# Antibody interface design on a TonB sheet

The site posed a problem of mixed chemistry: a β-sheet face of valines and proline, bordered by glutamates and arginines. A binder had to cover the nonpolar patch while accommodating charges of both signs and exposed backbone. The target was the energy transducer TonB of Desulfonema ishimotonii, possibly a single domain of it, and the binder was an antibody Fv. Every structure and binding effect described here was a computational prediction, not a measurement.

Target sequence: MVEAPPSPLESIPSEFGVGDVDQVPEIVKKVEPMYPYRARRRNIHGEVVVRFLVSAAGHVERPSIVEARPGGVFEKSVLQAVRRWRFKPGYFKGKPVPTWVVLPIRFNLNG

Starting Fv: VH: QVQLTESGPGLVAPSQSLSITCTVSGFSLSDYGVHWVRQPPGKGLEWLVVIYLNGSTYYNSALKSRLSISKDNSKSQVFLKMNSLQTDDTAMYYCARIILDHYWGQGTTLTVSS VL: DIELTQSPATLSVTPGDSVSLSCRASQSGIKFRHWYQQKSHESPRLLIKYIKELESGIPSRFSGSGSGTDFTLSINSVETEDFGMYFCQQFQLAYVTFGGGTKLEIK

Predicted starting complex, target first:
Amino acid sequence: MVEAPPSPLESIPSEFGVGDVDQVPEIVKKVEPMYPYRARRRNIHGEVVVRFLVSAAGHVERPSIVEARPGGVFEKSVLQAVRRWRFKPGYFKGKPVPTWVVLPIRFNLNG
Amino acid sequence: QVQLTESGPGLVAPSQSLSITCTVSGFSLSDYGVHWVRQPPGKGLEWLVVIYLNGSTYYNSALKSRLSISKDNSKSQVFLKMNSLQTDDTAMYYCARIILDHYWGQGTTLTVSS
Amino acid sequence: DIELTQSPATLSVTPGDSVSLSCRASQSGIKFRHWYQQKSHESPRLLIKYIKELESGIPSRFSGSGSGTDFTLSINSVETEDFGMYFCQQFQLAYVTFGGGTKLEIK
């Protein structure tokens, strides 16, 4: 017996870039990343660029760090925070679609 | 000390392809993204493309069909290729770290002329 | 998509004048905004980062302000070394955008 054909959901195009969508994702709920304790004590500031997929339901999936300054300080805090963010999804031809975004996040105590 | 240095062919005929190399020192391509930006003579800056530390790439949508970017971390080199050159591709081409930092190469001039 | 509109395209002034250069984004959103100076035959030089933060080594006569879609670079008492091109820059959603530039030239 041959395998059943894939469900209609499996044949849908999986992922879009922001340049490929008609409407880009928009943040709806933003959770501030925790300032790492050691960095706060040492007055260390920094920036992180994170990449993640905004699902068609507006959830963050598969976050990864694409740049950090300094390295090894803020990345974990960013990854933990962005998983709790919520978005209006990206849209292509009126339909919500999974969309990759890249965002910088800044850690600055003087503020 | 962070340095970025562009090298390219200088003069290219229309319809040909451009290959430009950015050689970096003072940092690792496994830690930082590198951007390409061009500037036609007497005109403004136009962002072209980025390659991030994890290999993901993002292209200026108007030029995406003609551009490709790649890198070799072990050689500390980033490569820009542009196909189907026309005379209005004549510009200074810079590689840079410009989102979190402000390091620019000195640029390399490309002239597209018959 | 995001566009940055700089105005004016050219600003002719006498040294000692105070001036403002405008940059307007076509959309609001999460964004990082910087100002660059570029003198003839040089690479761009960062002046202001994150809308209003003066970069180290930049004279205090430069300042930045703005919110939402409107951003301004101000130069209090222009000096002769300030003539050149000025660009605003934005990063949003993987893309970098530069404004078209403002040329600051001697009257």

Numbering runs sequentially along each chain. Binder residues carry HC (heavy chain) or LC (light chain), and unprefixed residues belong to the target. At the outset, the HC loops lay along V66 to R69, while the LC covered V18, V102, P104 and R106. Each step was built on and compared with the reference, meaning the best design up to that point.

## CDR-H1 beside E67

In step 1, once HC D31S was in the sequence, predicted affinity was far higher. Both side chains only grazed E67 and A68, so the benefit may have come from removing a negative charge near the glutamate. The Fv settled differently, with new hydrogen bonds from HC Y32 to the A68 backbone and from the HC G33 backbone to E67, although HC Y58 lost its bond to R51. This variant became the reference.

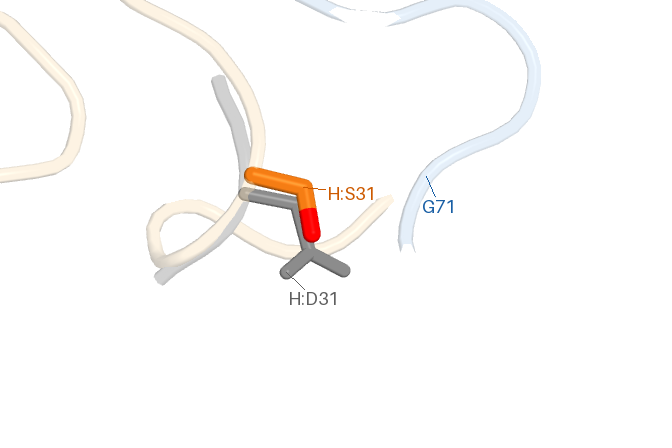
HC D31S near G71, with the old binder overlaid on the new pose; in close-ups, old side chains are gray, new ones orange and target residues blue. Dashes in these pictures mark polar contacts in a single prediction; the discussion ignores those that don't recur across predictions.

In step 2, predicted affinity after HC Y32R stood below that of the reference. The tyrosine had rested against E67 and bonded to the A68 backbone. The arginine did neither and lay near R69, where like charges probably repelled. The replacement was dropped.

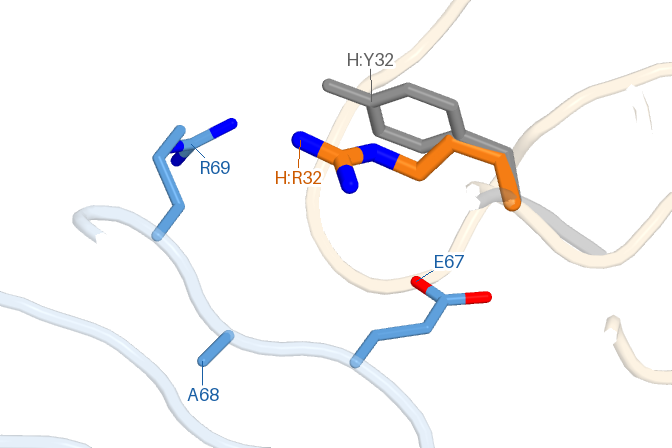
HC Y32R with E67, A68 and R69, the old binder overlaid on the new pose.

## CDR-H2 and the LC loops across the sheet

In step 3, the variant with HC L53R, LC F32Y and LC Y95L was a weaker predicted binder than the reference. HC R53 kept the V66 contact and added a bond to the I65 backbone, and LC L95 reached V18. LC Y32 bonded to the P104 backbone but gave up the phenylalanine's contacts with V49, V102 and L103. That lost nonpolar cover may have outweighed the gains, and the set was discarded.

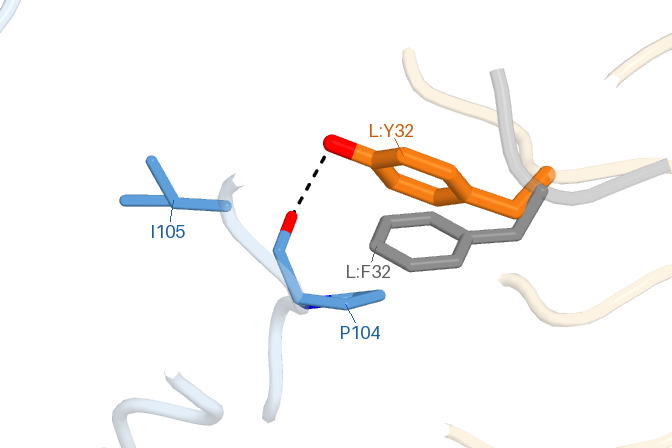
LC F32Y with P104 and I105, the old binder overlaid on the new pose.

In step 4, once HC L53M was in place, computed affinity was lower. The methionine lay against I65, whereas the leucine had covered V66. Hydrogen bonds from HC Y32 to A68 and from LC Q27 to D20 also vanished, so the cost may have been partly indirect. The leucine stayed.

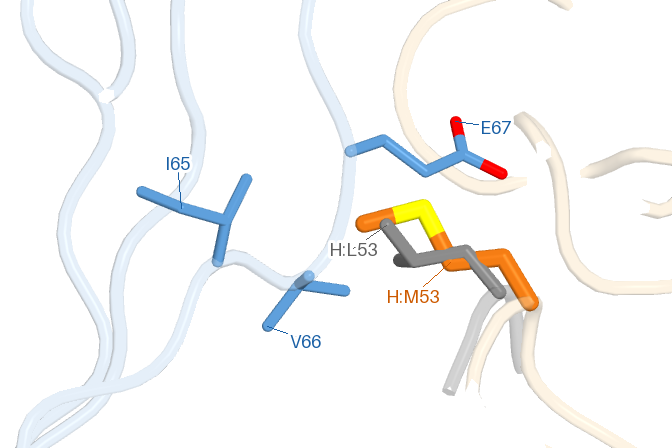
HC L53M with I65, V66 and E67.

## CDR-H3 and its surroundings

In step 5, modelled affinity after HC I99W, HC D101E and LC S28G stood far below the reference. Previously, HC I99 had touched V49 and E67, HC D101 had formed a salt bridge with R69, and LC S28 had been peripheral. The variant could not be placed reliably on the target, so crowding by the tryptophan remained only a guess. Nothing was retained.

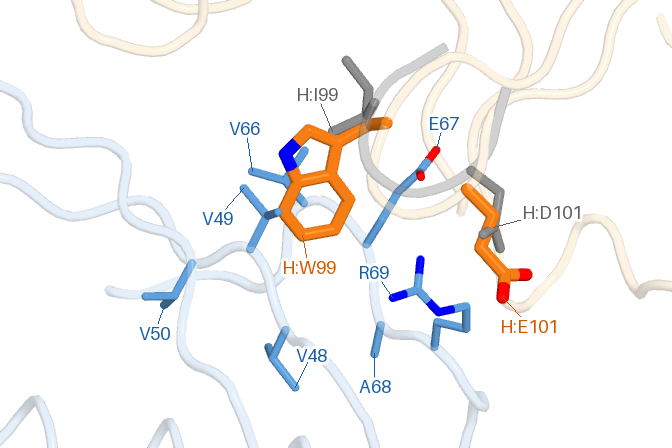
HC I99W and HC D101E with V48 to V50 and V66 to R69, the variant overlaid on the earlier design's pose.

In step 6, the variant with HC Y32G, HC I99H and LC G29D was predicted to bind much more weakly. HC G32 and HC H99 merely brushed V66 and E67, losing the tyrosine's bond to A68 and the isoleucine's contact with V49. A new salt bridge from HC R97 to E67 and contact between LC D29 and V24 apparently could not compensate. The reference was unchanged.

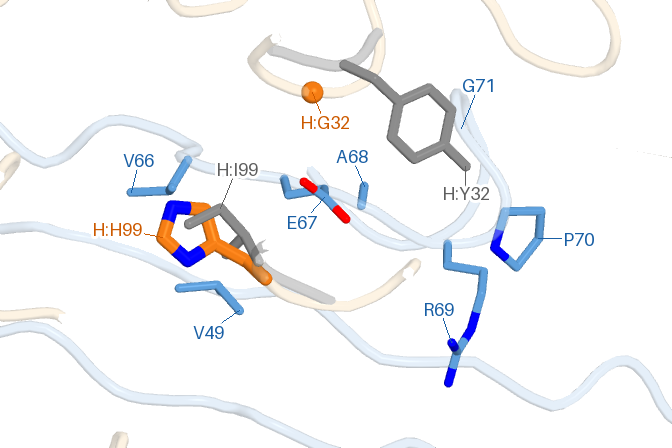
HC Y32G and HC I99H with V49 and V66 to G71.

In step 7, once HC Y32R, HC L100I and LC I30D were introduced, predicted affinity was lower. HC R32 formed a salt bridge with E67, and LC D30, formerly an isoleucine near V18, formed one with K30. HC I100 still covered E47 and V49 but lacked the leucine's backbone bond to E67. The Fv bound in a different arrangement, which obscured individual effects, and the set was dropped.

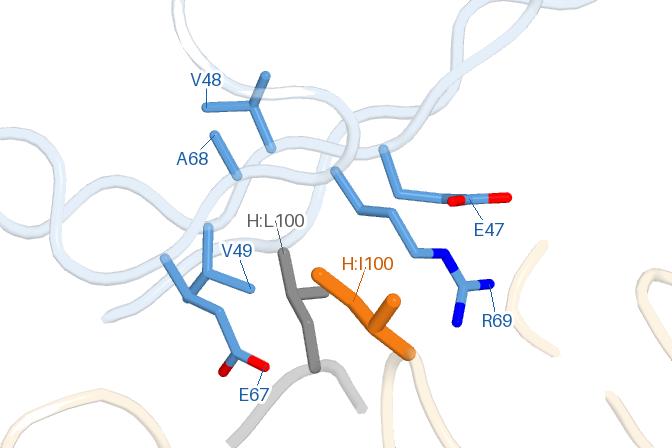
HC L100I with E47 to V49 and E67 to R69.

In step 8, computed affinity after HC G33S, LC I30D and LC Q92L stood below the reference. HC S33 bonded to E67, as the glycine backbone had, while both LC positions lost their faint contact with V18 and G19. The Fv moved, separating HC Y32 from A68 and HC I99 from E67, which may explain the decline. These replacements were not kept.

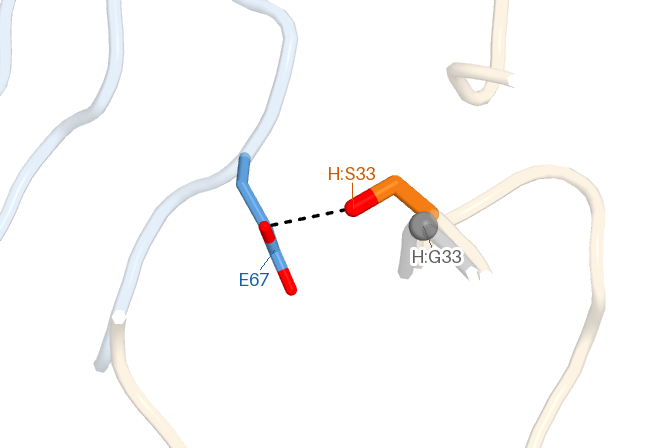
HC G33S with E67, the old binder overlaid on the new pose.

In step 9, the variant with HC Y52F, HC L100M and LC F91Y was a far weaker predicted binder. HC F52 added V102 to its V66 contact, and LC Y91 traded nonpolar contact with V102 for a bond to its backbone and contact with P104. HC M100 filled the leucine's place but lost the backbone bond to E67. Neighbouring HC contacts with E67 to R69 also loosened, a plausible cause of the drop. The set was discarded.

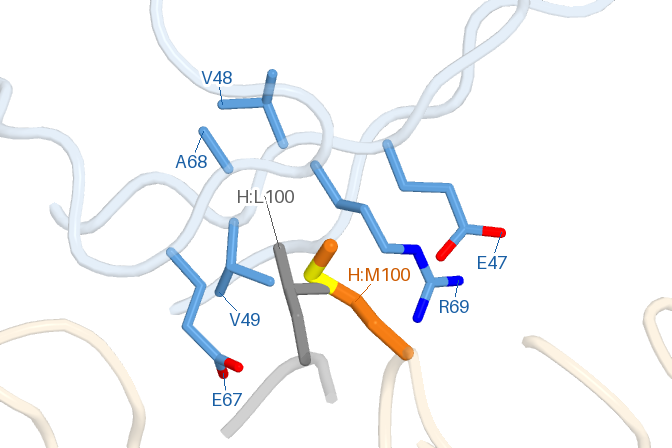
HC L100M with E47 to V49 and E67 to R69.

## The LC near V18 and V102 to R106

In step 10, once LC A94G was in the sequence, modelled affinity was lower. The alanine had only skimmed R51, and the glycine only skimmed V102. The larger change was remote: the Fv moved, and HC Y32 and HC G33 lost their bonds to A68 and E67. The alanine stayed.

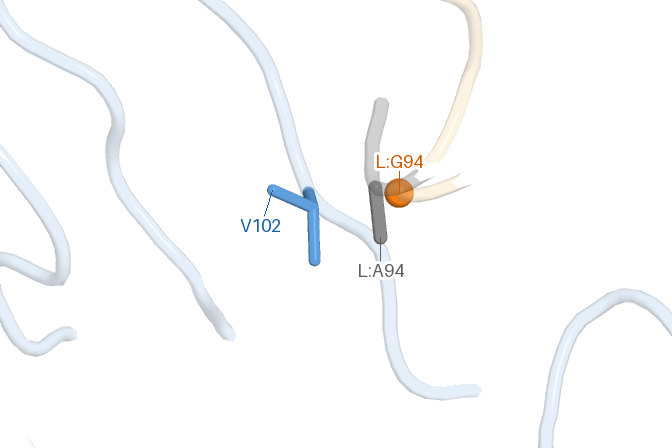
LC A94G with V102, the old binder overlaid on the new pose.

In step 11, predicted affinity after HC D101W, LC F32M and LC E53V stood far below the reference. HC W101 lay against E67 and R69 and bonded to the A68 backbone, but could not replace the salt bridge to R69. LC V53 likewise lost the bridge to R106, and LC M32 kept only P104 from the phenylalanine's broad patch. Removing both acidic partners was probably costly, and nothing was carried forward.

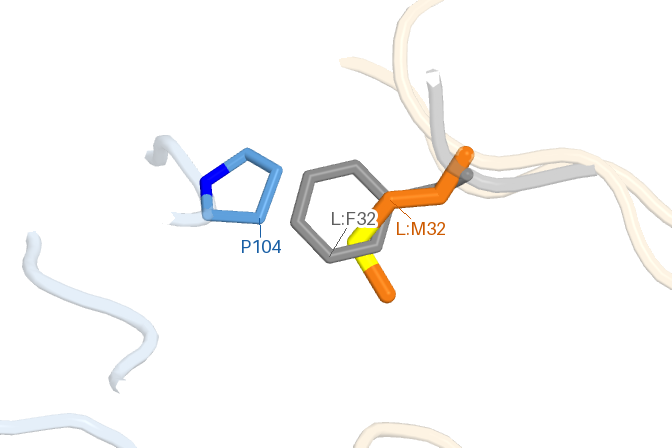
LC F32M with P104, the old binder overlaid on the new pose.

In step 12, the LC Q92S variant was essentially no different from the reference in predicted binding. The glutamine had hovered near G17 to G19, and the serine made no lasting contact, suggesting there had been little to lose. The reference was retained.

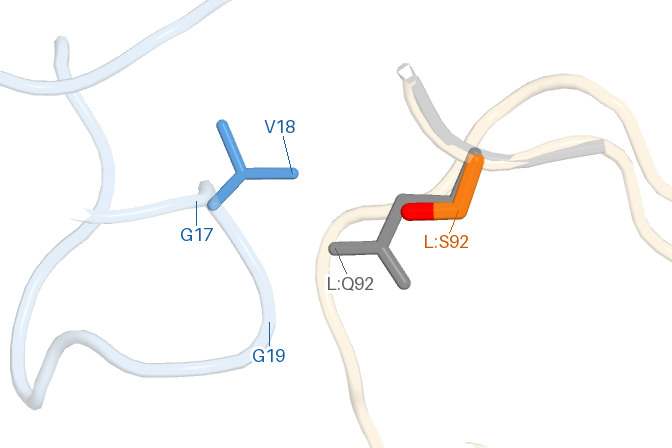
LC Q92S with G17, V18 and G19.

In step 13, once HC Y32S, HC L53F and LC F91Y were in place, computed affinity was far lower. HC F53 spread from V66 across I65 to E67, and LC Y91 added a bond to the V102 backbone and contacts with L103 and P104. However, HC S32 offered only a hydrogen bond to E67 in place of the tyrosine's ring contact and A68 bond, and CDR-H3 lost contacts with both residues. Those losses may have dominated, and the set was dropped.

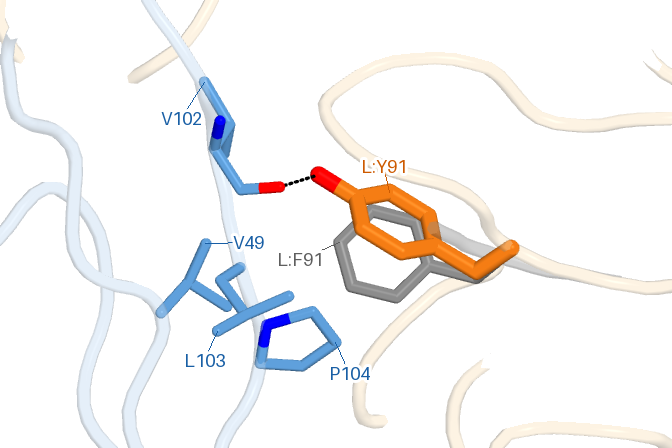
LC F91Y with V49 and V102 to P104, the old binder overlaid on the new pose.

## The HC loops along I65 to R69

In step 14, predicted affinity after HC N54D, HC L100I and LC K52S stood above the reference. HC I100 added side-chain contacts with V48 and R69, keeping the backbone bond to E67 but not the one to R69, and HC Y32 also reached R69. The other two positions had no persistent contact before or after, though both replacements made the Fv more negative. Closer fit or electrostatics could have helped. All three entered the reference.

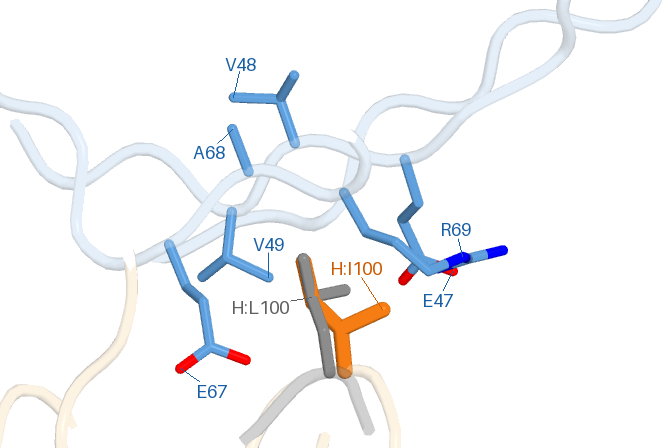
HC L100I with E47 to V49 and E67 to R69.

In step 15, the HC Y32R variant was about level with the new reference in modelled binding. Unlike in step 2, the arginine preserved the E67 contact and A68 bond, though it covered less than the tyrosine. HC D54 gained a salt bridge to R51 while CDR-H3 lost contacts with V49 and E67, and these changes may have cancelled. The tyrosine stayed.

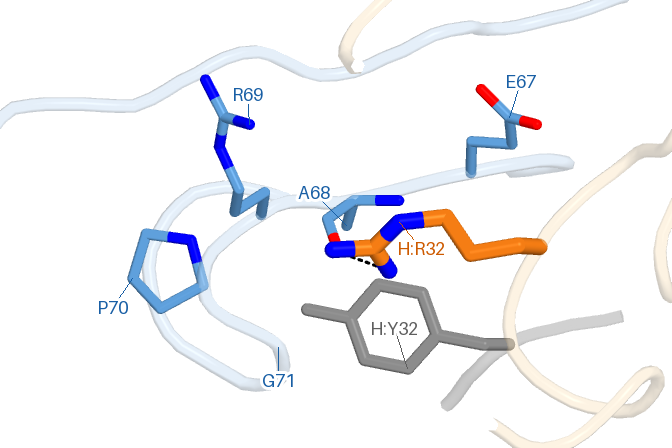
HC Y32R with E67 to G71.

In step 16, once HC L53R, LC A94G and LC Y95L were in the sequence, predicted affinity was higher. The leucine at HC 53 had been making only faint contact, whereas the arginine lay along I65 and V66 and bonded to the I65 backbone. LC G94 now formed a backbone-to-backbone bond with V102, and LC L95 just reached V18, although HC Y32 lost its A68 bond. Each replacement had appeared in a weaker predicted binder earlier, so context evidently mattered. This variant became the reference.

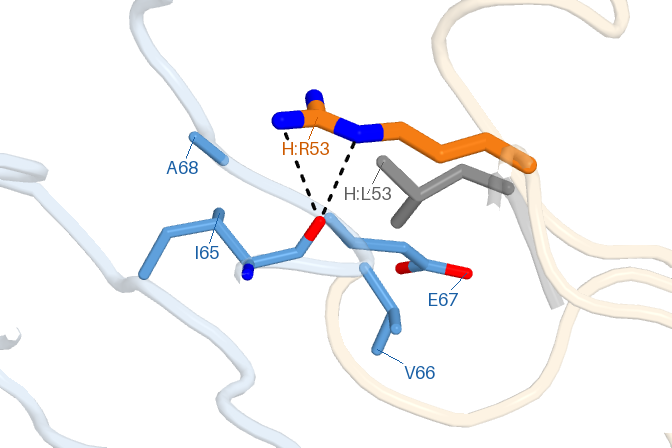
HC L53R with I65 to A68, the old binder overlaid on the new pose.

## CDR-H2 over the valine patch

In step 17, computed affinity after HC Y52W, HC Y58F and LC Q92F stood above the reference. HC W52 kept V66 and V102 and exchanged R51 for V49 and E67. HC F58 gave up contact with G17 and a bond to the G19 backbone to lie against V18 and W100 to V102. LC F92 made firm contact with V24, which the glutamine had only grazed. Together the rings probably buried more nonpolar surface, and all three joined the reference.

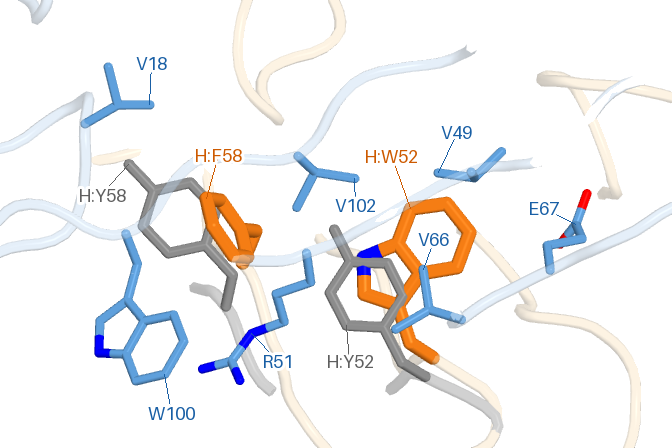
HC Y58F and HC Y52W with V18, V49, R51, V66, E67, W100 and V102.

In step 18, the variant with HC W52S, HC S56D and LC L95V was a much weaker predicted binder. HC D56 turned the serine's hydrogen bond with R51 into a salt bridge and bonded to S64, while LC V95 kept the V18 contact. HC S52 retained only V66 from the tryptophan's footprint, and HC G33 lost its bond to E67. Uncovering the valines was the likeliest cost, and the reference stood.

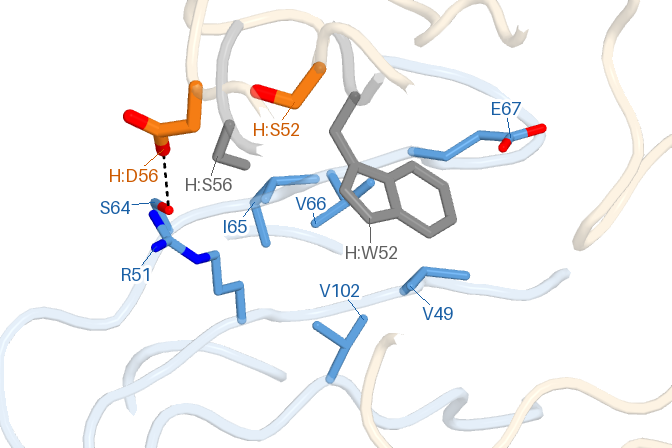
HC W52S and HC S56D with V49, R51, S64 to E67 and V102.

## The whole interface

The best design came from step 17, with a confidently modelled interface and far higher predicted affinity than the start. It carried HC D31S, Y52W, L53R, N54D, Y58F and L100I, together with LC K52S, Q92F, A94G and Y95L.

Final Fv: VH: QVQLTESGPGLVAPSQSLSITCTVSGFSLSSYGVHWVRQPPGKGLEWLVVIWRDGSTFYNSALKSRLSISKDNSKSQVFLKMNSLQTDDTAMYYCARIIIDHYWGQGTTLTVSS VL: DIELTQSPATLSVTPGDSVSLSCRASQSGIKFRHWYQQKSHESPRLLIKYISELESGIPSRFSGSGSGTDFTLSINSVETEDFGMYFCQQFFLGLVTFGGGTKLEIK

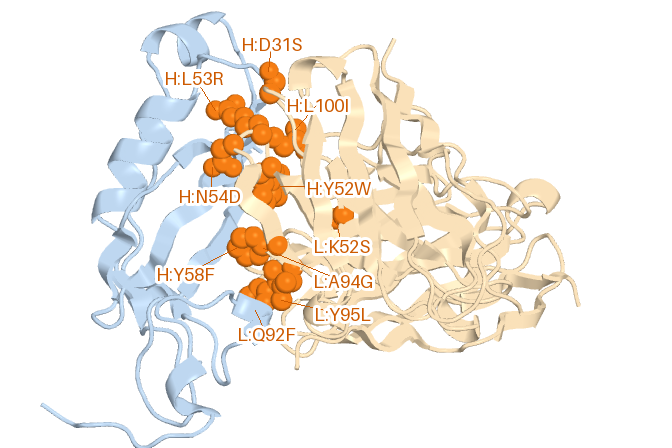
The final complex, with the target pale blue, the binder pale orange and side chains that differ from the start as orange spheres.

The predictions favored broad nonpolar cover of the target's valines and P104. Aromatic rings at HC 52 and HC 58 and at LC 32, LC 91 and LC 92 supplied much of it, with leucines at LC 93 and LC 95 against V18. Branched HC I100 spanned E47, V49 and E67 to R69. Exposed backbone was met by HC R53 at I65 and by the CDR-L3 backbone at V102.

Around the rim, the predictions favored acids at HC 101 and LC 53 to face R69 and R106, a hydrogen-bonding side chain at HC 56 for R51, and neutral serine at HC 31 near E67. At HC 32, no replacement improved on tyrosine.

The changes to avoid, mostly judged from combined replacements, were shrinking the rings at HC 32 or HC 52, replacing HC I99 with an aromatic residue, putting tyrosine at LC 91 and removing the rim acids. New salt bridges or hydrogen bonds generally did not restore predicted affinity when nonpolar cover was lost alongside them.